The target is a DUF493 domain-containing protein from Cytophagales.

Target sequence: MSTDHEEQIARFKEKLEAQHKFPGPYLFKFIVPSAKIAELKGKVLKGVSWIEKPSRNGRFVSLTAKVRVKSSDEVIQVYQKAKEVEGLMSL

Starting binder: EKLSEEEVFEIAELINDVLYDEDASNKQKKSAIKSFLKLFKGNPELRSVYDEIKKATSKEEIKKTFKKILKIVFGNNFFLFFFLFFN

Structure prediction before any mutation:
């Protein structure tokens, strides 16, 4: 088990808790290749309303969801699953 | 695989939209720019902008820094890029 990975998660969790009140609203924003929209929606935040804004020529899309999260751990889990999508940018 | 110049332009368009989104916090706007900068890891012309975005405290400073990044990234094509963005 990687100590650096666990320390990175712990530091990120500390930043989340310093900047957000849990439980509470959290705004997720991603940019993905357009071909990856369905993959992202299938991996994270099922059943939420996404705001989608495609790029001028449609190669990428910005996806936004405002959701109520119970804890910083839920936010981390969303980001960890989202990172599995090739070409994804977390904003 | 390496992104084409046109793909980089389309990503820049979406980043710019975040900078003008009133629902996005300044922290999210800075995060968007940092994510864009990762596409150009190791470009020495971009070193000064990392400090600028870290220190930026207003949306005007954030937008100014992003315009500087675009001038560096698109170079001689900046006028065409700026025109297509409607500024």
């Amino acid at each position: 088990m990687s100590t650096d990975h666990e320390e990175q998660i712990a530091r990120f969790k500390e930043k989340l808790e310093a900047q957000h009140k849990f439980p509470g609203p959290y705004l997720f924003k991603f940019i993905v290749p357009s071909a990856k929209i369905a993959e992202l929606k299938g991996k994270v935040l099922k059943g939420v309303s996404w705001i989608e804004k495609p790029s001028r020529n449609g190669r990428f899309v910005s996806l936004t969801a405002k959701v109520r999260v119970k804890s910083s751990d839920e936010v981390i889990q969303v980001y960890q699953k989202a990172k599995e999508v090739e070409g994804l940018m977390s904003l | 695989e390496k992104l084409s110049e046109e793909e980089v332009f389309e990503i820049a368009e979406l980043i710019n939209d975040v900078l003008y989104d009133e629902d996005a916090s300044n922290k999210q706007k800075k995060s968007a720019i940092k994510s864009f900068l990762k596409l150009f890891k190791g470009n020495p012309e971009l070193r000064s902008v990392y400090d600028e975005i870290k220190k930026a405290t207003s949306k005007e400073e954030i937008k100014k820094t992003f315009k500087k990044i675009l001038k560096i990234v698109f170079g001689n094509n900046f006028f065409l890029f700026f025109f297509l963005f409607f500024n």

All structures here are computed rather than measured, so every effect on binding is a prediction.

## Variant 1

What happens when the starting binder, our first parent, takes the polar swaps L14H/F85S?

Prediction: The pair is expected to destabilize the complex severely, and no reliable pose emerges. In the parent, Leu14 on helix 1 rests against target Ile31, Ser55, Phe60 and Val61, while Phe85 on helix 5 only grazes target Arg56. A polar histidine on that largely hydrophobic patch is the likelier problem.

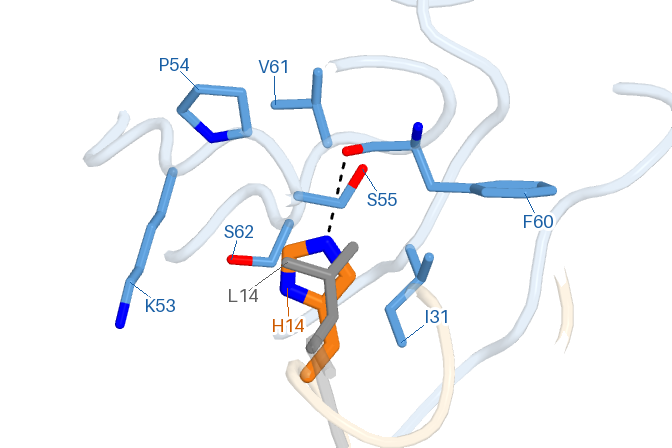
L14H near target Ile31, Ser55, Phe60 and Val61, with the old side chain gray, the new one orange and target residues blue. These views use one predicted model apiece and draw its polar contacts as dashes; a bond that most other predictions lack is treated as absent in the text.

## Variant 2

How does the binder respond to I11V/F85Y, which trims a side chain on helix 1 and adds a hydroxyl on helix 5?

Prediction: Modeled binding is about the same, so the parent stays. Like isoleucine, the binder's Val11 is branched and hydrophobic, and it still reaches target Phe60 and Met89. Binder Tyr85 leans more fully on target Arg56, with no evident benefit.

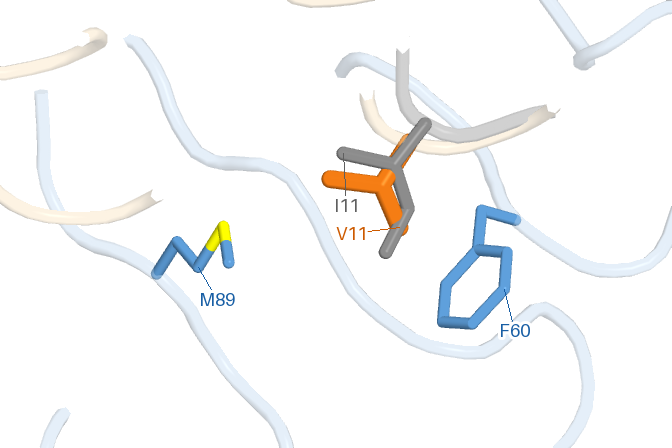
I11V beside target Phe60 and Met89.

## Variant 3

What follows from E13Y/L84I, with an aromatic ring replacing an acid on helix 1?

Prediction: The complex is predicted to be about as stable as before, and neither swap is kept. Binder Tyr13 still lies against target Ser55 and Arg56, but lacks the glutamate's salt bridge to Arg56 and hydrogen bond to its backbone. On helix 5, Ile84 loses the backbone hydrogen bond that leucine makes to the same arginine. These bonds appear dispensable.

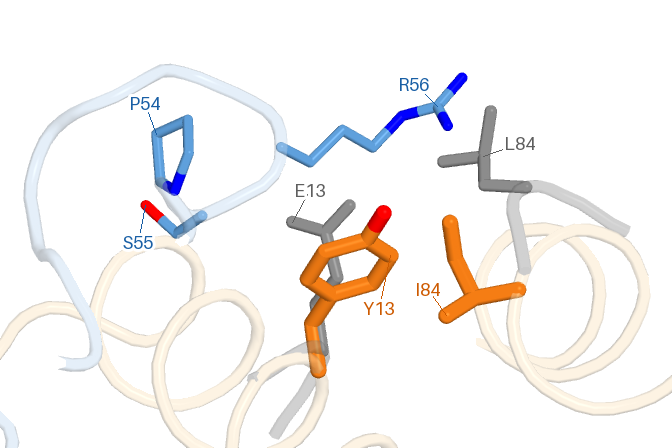
E13Y/L84I around target Pro54, Ser55 and Arg56.

## Variant 4

How do two neutral amides, E10N/L84Q, affect the interface?

Prediction: They are predicted to impair binding greatly. The parent's Glu10, on helix 1, hydrogen-bonds to target Ser55 and the backbone of Asn57, Gly58 and Arg59, and forms a salt bridge with Arg59. The shorter, uncharged Asn10 bonds only to Ser55 and Asn57 in that loop. Binder Gln84 also loses hold of target Arg56, but variant 3 tolerates losing that hydrogen bond, which points toward position 10.

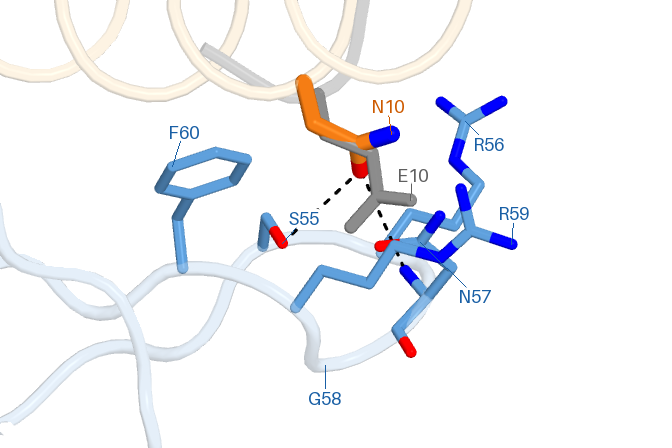
E10N against the target stretch from Ser55 to Phe60.

## Variant 5

What if E13R/A32I reverses a charge on helix 1 and enlarges a side chain on helix 2?

Prediction: This is expected to destabilize the complex sharply, leaving no dependable pose to inspect. In the parent, Glu13 pairs with target Arg56 and Ala32 sits against target Leu91. Repulsion between arginines and crowding by isoleucine are both plausible, and this variant cannot separate them.

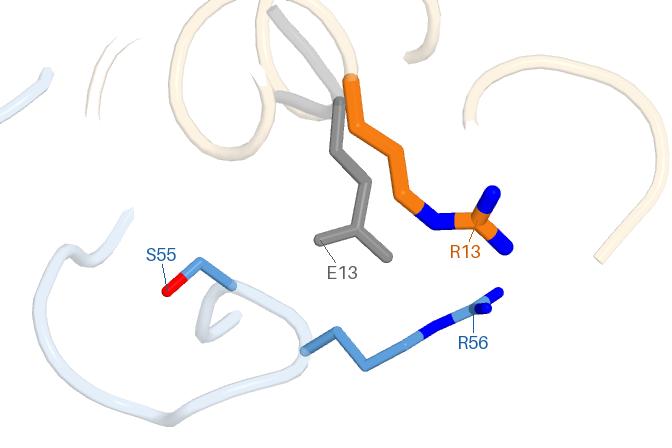
E13R beside target Ser55 and Arg56.

## Variant 6

What comes of making helix 2 less polar with K27M/S31A?

Prediction: The swaps are predicted to improve binding, and this variant becomes the parent. Where binder Lys27 touches only target Gln19, Met27 also reaches Phe12 and Lys15 on the target's helix. Binder Ala31 settles against target Leu91, which serine merely brushes. Between them, binder Gln28 gains contact with Leu91 and a hydrogen bond to the backbone of target Leu27. Better nonpolar packing probably helps, though neither swap can take sole credit.

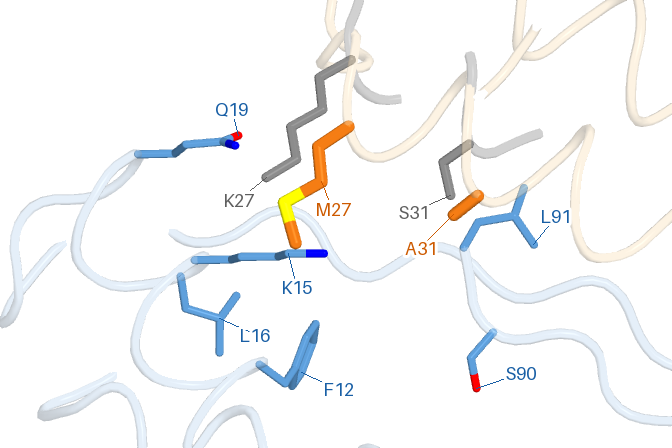
K27M/S31A with target Phe12, Lys15, Gln19 and Leu91.

## Variant 7

How does E10Q/L84W fare, keeping the length of binder residue 10 without its charge and adding a large ring to helix 5?

Prediction: It is predicted to impair binding. Binder Gln10 still hydrogen-bonds to target Ser55, but its backbone partners are now Arg56 and Asn57, and its salt bridge to Arg59 is gone. Binder Trp84 lies against target Arg56 without the former hydrogen bond. An amide seems an incomplete substitute for the carboxylate.

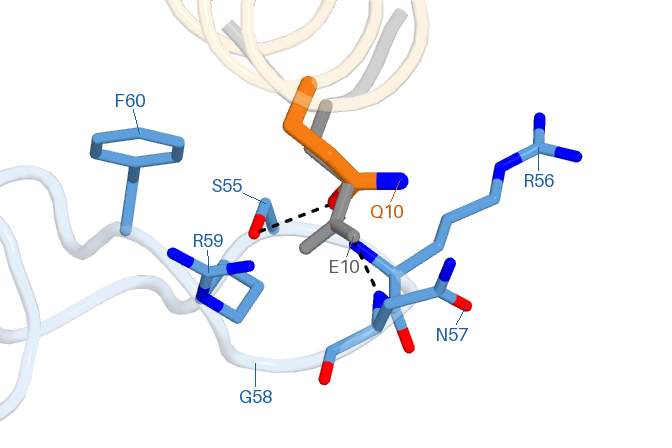
E10Q beside target Ser55, Arg56, Asn57 and Arg59.

## Variant 8

What does Y20E/N87H do, with one swap on helix 1 and one at the binder's C terminus?

Prediction: Computed binding hardly changes, and the parent is retained. Neither position holds a lasting contact with the target before or after. Binder Glu10 loses its hydrogen bond to the backbone of target Gly58, apparently at little cost.

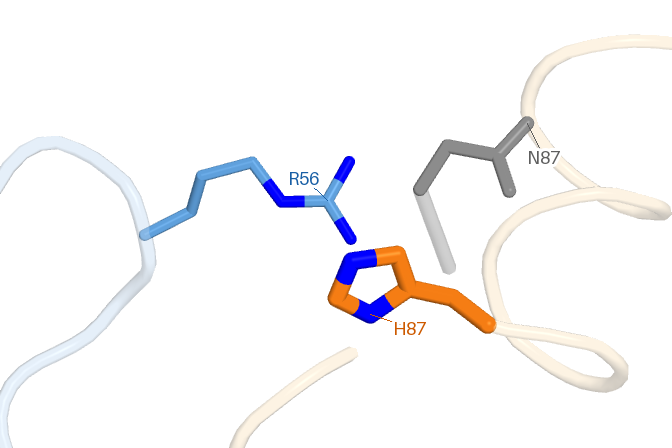
N87H near target Arg56, with the old binder overlaid on the new pose.

## Variant 9

What is the effect of K30S/F85N, which puts small polar residues on helices 2 and 5?

Prediction: Stability is expected to stay much the same, and the swaps are left behind. Binder residue 30 has no consistent target partner in either form, and Asn85 gives up only a glancing touch on target Arg56. Tolerance of a polar residue here strengthens the suspicion that L14H drives the loss in variant 1.

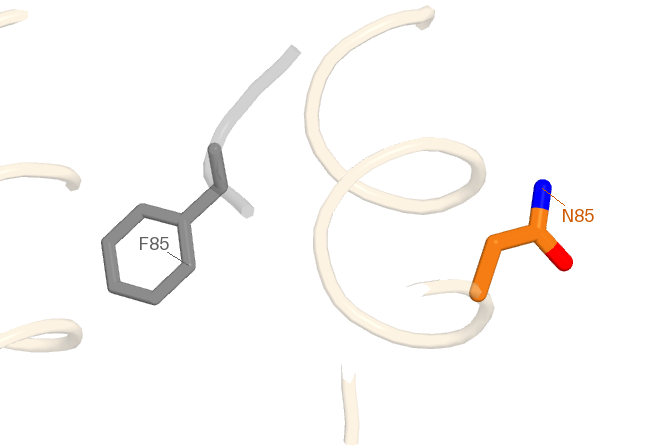
F85N with the old binder overlaid on the new pose and no target residue close enough to draw.

## Variant 10

How does the target receive L14K/L84H, which brings a positive charge to helix 1 and a histidine to helix 5?

Prediction: The pair is predicted to destabilize the complex. Binder Lys14 touches target Ile31 and Ser62 but loses leucine's contacts with Ser55, Phe60 and Val61. Binder Glu10 also loses its hydrogen bond to Ser55, and His84 lets go of target Arg56. As with histidine at position 14, a polar side chain seems poorly suited to this face of the target's strands.

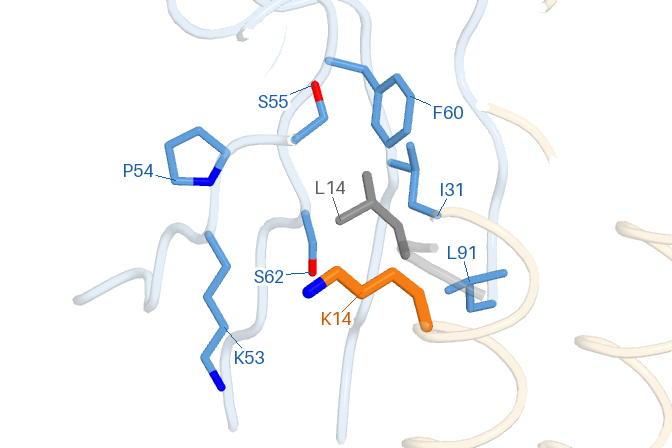
L14K among target Ile31, Ser55, Phe60 and Ser62.

## Variant 11

What happens when two helix 1 side chains grow, in I11F/D17E?

Prediction: The swaps are predicted to impair binding severely. Binder Glu17 preserves aspartate's salt bridge to target Lys53. Binder Phe11 keeps target Met89 but trades Phe60 for Ile31. Since valine is tolerated at position 11, the rigid ring may be too bulky, although a cost from the longer acid cannot be excluded.

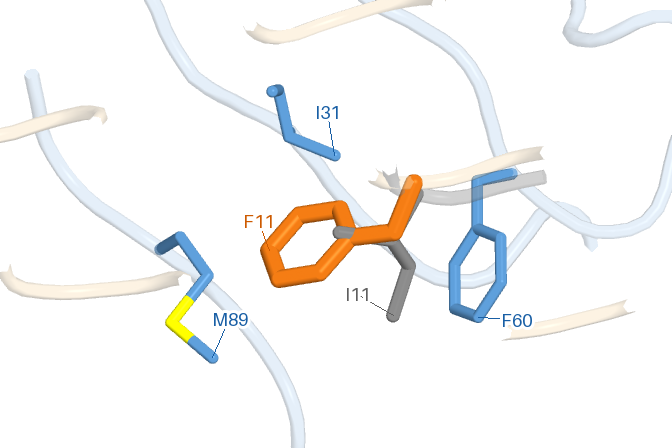
I11F with target Ile31, Phe60 and Met89.

## Variant 12

And when two helix 1 side chains shrink, in E10D/I11V?

Prediction: Modeled binding is essentially unchanged, and the parent remains. Binder Asp10 gives up the backbone bonds to target Asn57 and Gly58, yet keeps hydrogen bonds to Ser55 and the Arg59 backbone, along with the Arg59 salt bridge. Binder Val11 again meets target Phe60 and Met89. Set beside the similarly sized asparagine of variant 4, aspartate suggests that charge matters more than length at position 10.

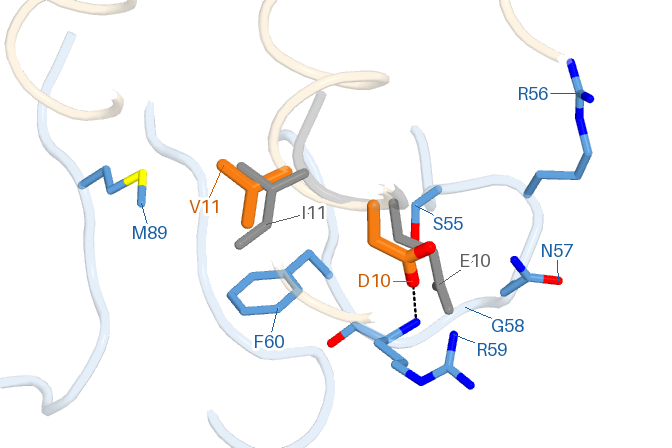
E10D/I11V beside target Ser55, Arg59, Phe60 and Met89.

## Variant 13

Where does D21E/L70M lead, lengthening an acid in the loop after helix 1 and placing methionine on helix 4?

Prediction: It leaves the computed stability about level and is not carried forward. Binder Glu21 forms the same salt bridge to target Lys29 as aspartate does, perhaps because the flexible lysine accommodates either length. Binder residue 70 engages the target in neither form.

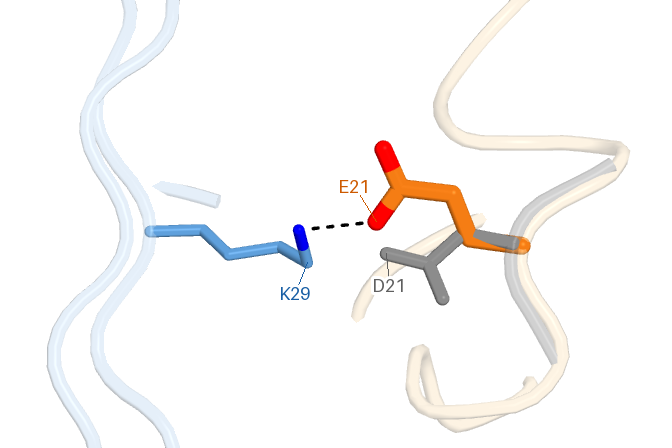
D21E opposite target Lys29.

## Variant 14

What does glutamine at binder position 10 do alongside a different helix 5 swap, in E10Q/F86L?

Prediction: This combination is expected to destabilize the complex. Gln10 again lacks the salt bridge to target Arg59 and the backbone bonds to Gly58 and Arg59. As in variant 7, binder Glu7 pairs with that arginine in place of binder Glu6. Binder residue 86 has no persistent target contact either way, so the missing carboxylate is the likely common cause.

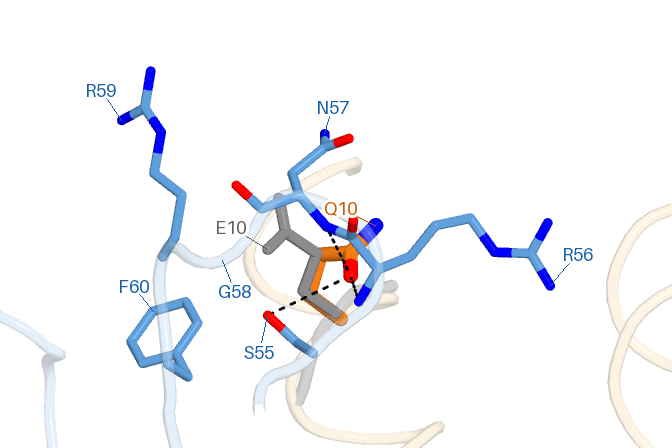
E10Q with target Ser55, Asn57, Gly58 and Arg59.

## Variant 15

How does A32G/S35V play out, removing a methyl group from helix 2 and adding a branched side chain one turn along?

Prediction: Together the swaps are predicted to stabilize the complex, making this the new parent. Binder Gly32 only skims target Leu91, where alanine rests against it, and Val35 contacts target Met89 as serine does. Valine may be a better nonpolar partner for methionine, and glycine may ease the fit, but the contacts alone do not explain the gain.

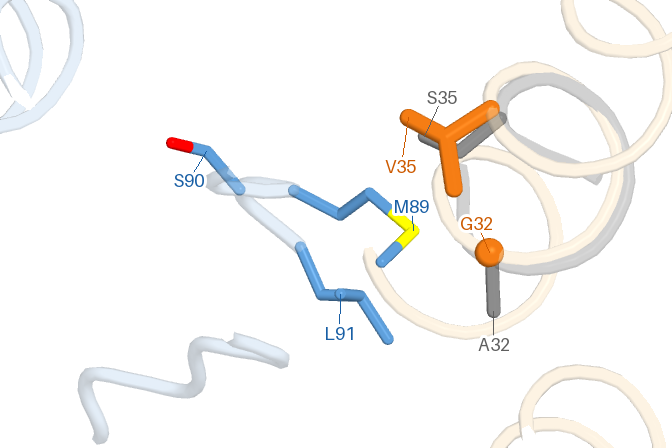
A32G/S35V beside target Met89, Ser90 and Leu91.

## Variant 16

What results from D21E/K54E, joining the longer loop acid to a charge reversal on helix 3?

Prediction: No real shift in binding is expected, so the parent stands. Binder Glu21 once more keeps the salt bridge to target Lys29, while binder residue 54 finds no regular partner with either charge.

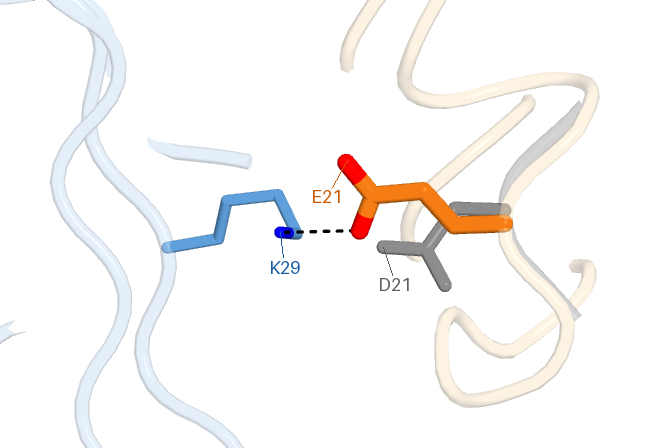
D21E next to target Lys29.

## Variant 17

What if E10I/E13H replaces two acids on helix 1 at once?

Prediction: The variant is predicted to destabilize the complex greatly, and the binder adopts a different pose. The parent's glutamates hold the target loop from Ser55 to Arg59. Binder Ile10 instead touches target Met89, while His13 moves to target Ile31, Lys53, Ser62 and Leu91, hydrogen-bonding to Ser62. Isoleucine's side chain cannot form hydrogen bonds, so the binder may have lost the anchor that sets its position.

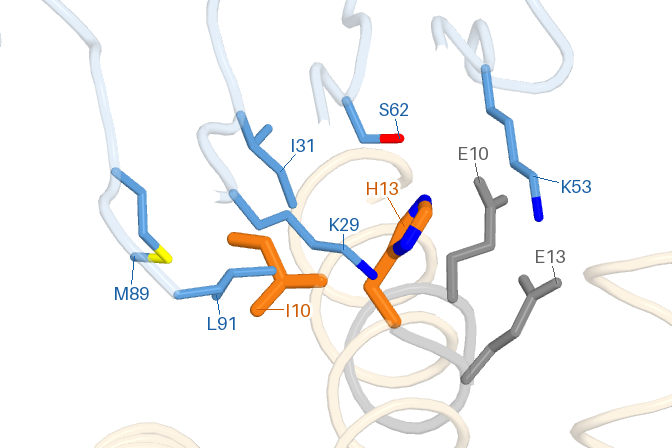
E10I/E13H with target Ile31, Lys53, Ser62, Met89 and Leu91, the old binder overlaid on the new pose.

## Variant 18

How does E7A/K54E behave, cutting back an acid on helix 1 while adding one to helix 3?

Prediction: Binding is predicted to hold roughly steady, and neither swap is adopted. Binder Ala7 still touches target Phe60 but no longer reaches Arg59, and binder Glu54 just brushes target Lys15. The parent's Glu7 makes no salt bridge to Arg59, which may be why it can be spared.

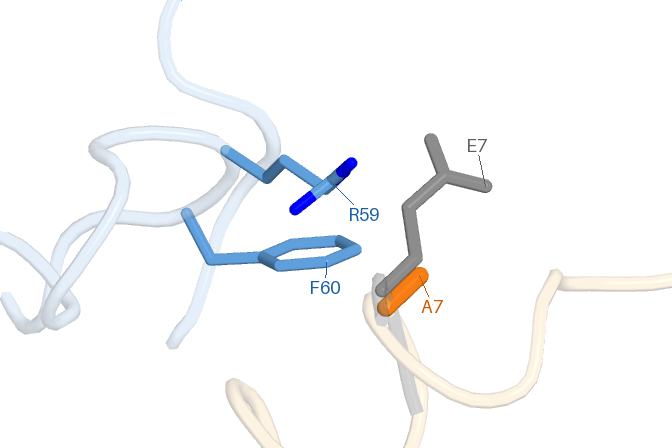
E7A beside target Arg59 and Phe60.

## Variant 19

What do two serines, E1S/K64S, do at the binder's N terminus and on helix 4?

Prediction: The modeled complex is about equally stable, and the parent is kept. Neither position is in sustained contact with the target, whether charged or neutral.

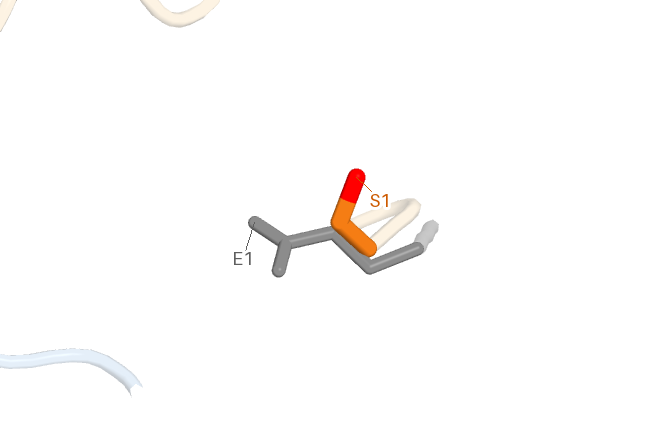
E1S, with no target residue near enough to show.

## What the predictions favor

The best design overall is variant 15, which carries K27M/S31A/A32G/S35V and is predicted to bind better than the starting binder.

Final binder: EKLSEEEVFEIAELINDVLYDEDASNMQKKAGIKVFLKLFKGNPELRSVYDEIKKATSKEEIKKTFKKILKIVFGNNFFLFFFLFFN

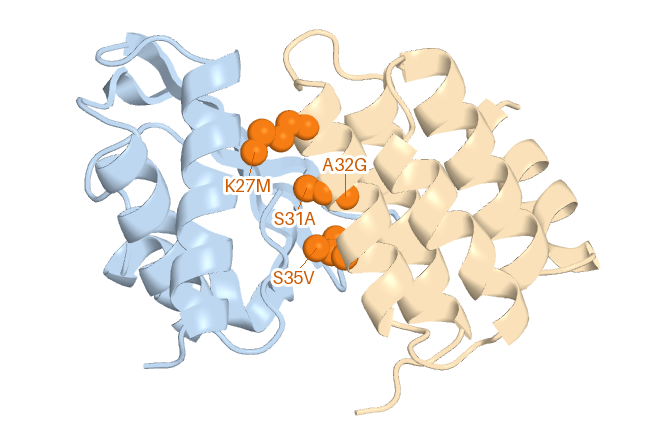
The final complex, with the target pale blue, the binder pale orange and side chains that differ from the start as orange spheres.

On binder helix 1, the predictions favor an acid at position 10, glutamate or aspartate, to hydrogen-bond with the target's Ser55 to Arg59 loop and pair with Arg59. Beside it they favor aliphatic side chains: isoleucine or valine at 11 against target Phe60 and Met89, and leucine at 14 against target Ile31, Phe60 and Val61. Binder acids at 17 and 21 pair with target Lys53 and Lys29, though no variant tests removing those charges.

Both predicted gains come from paired swaps on binder helix 2. They favor methionine at 27 against the target's helix together with alanine at 31 by target Leu91, and glycine at 32 together with valine at 35 by target Met89.

The predictions argue against an uncharged residue at binder position 10, a polar or charged one at 14, and probably a bulky ring at 11. Arginine at 13 and isoleucine at 32 are disfavored in combination. Swaps at positions with little or no target contact offer no clear predicted gain.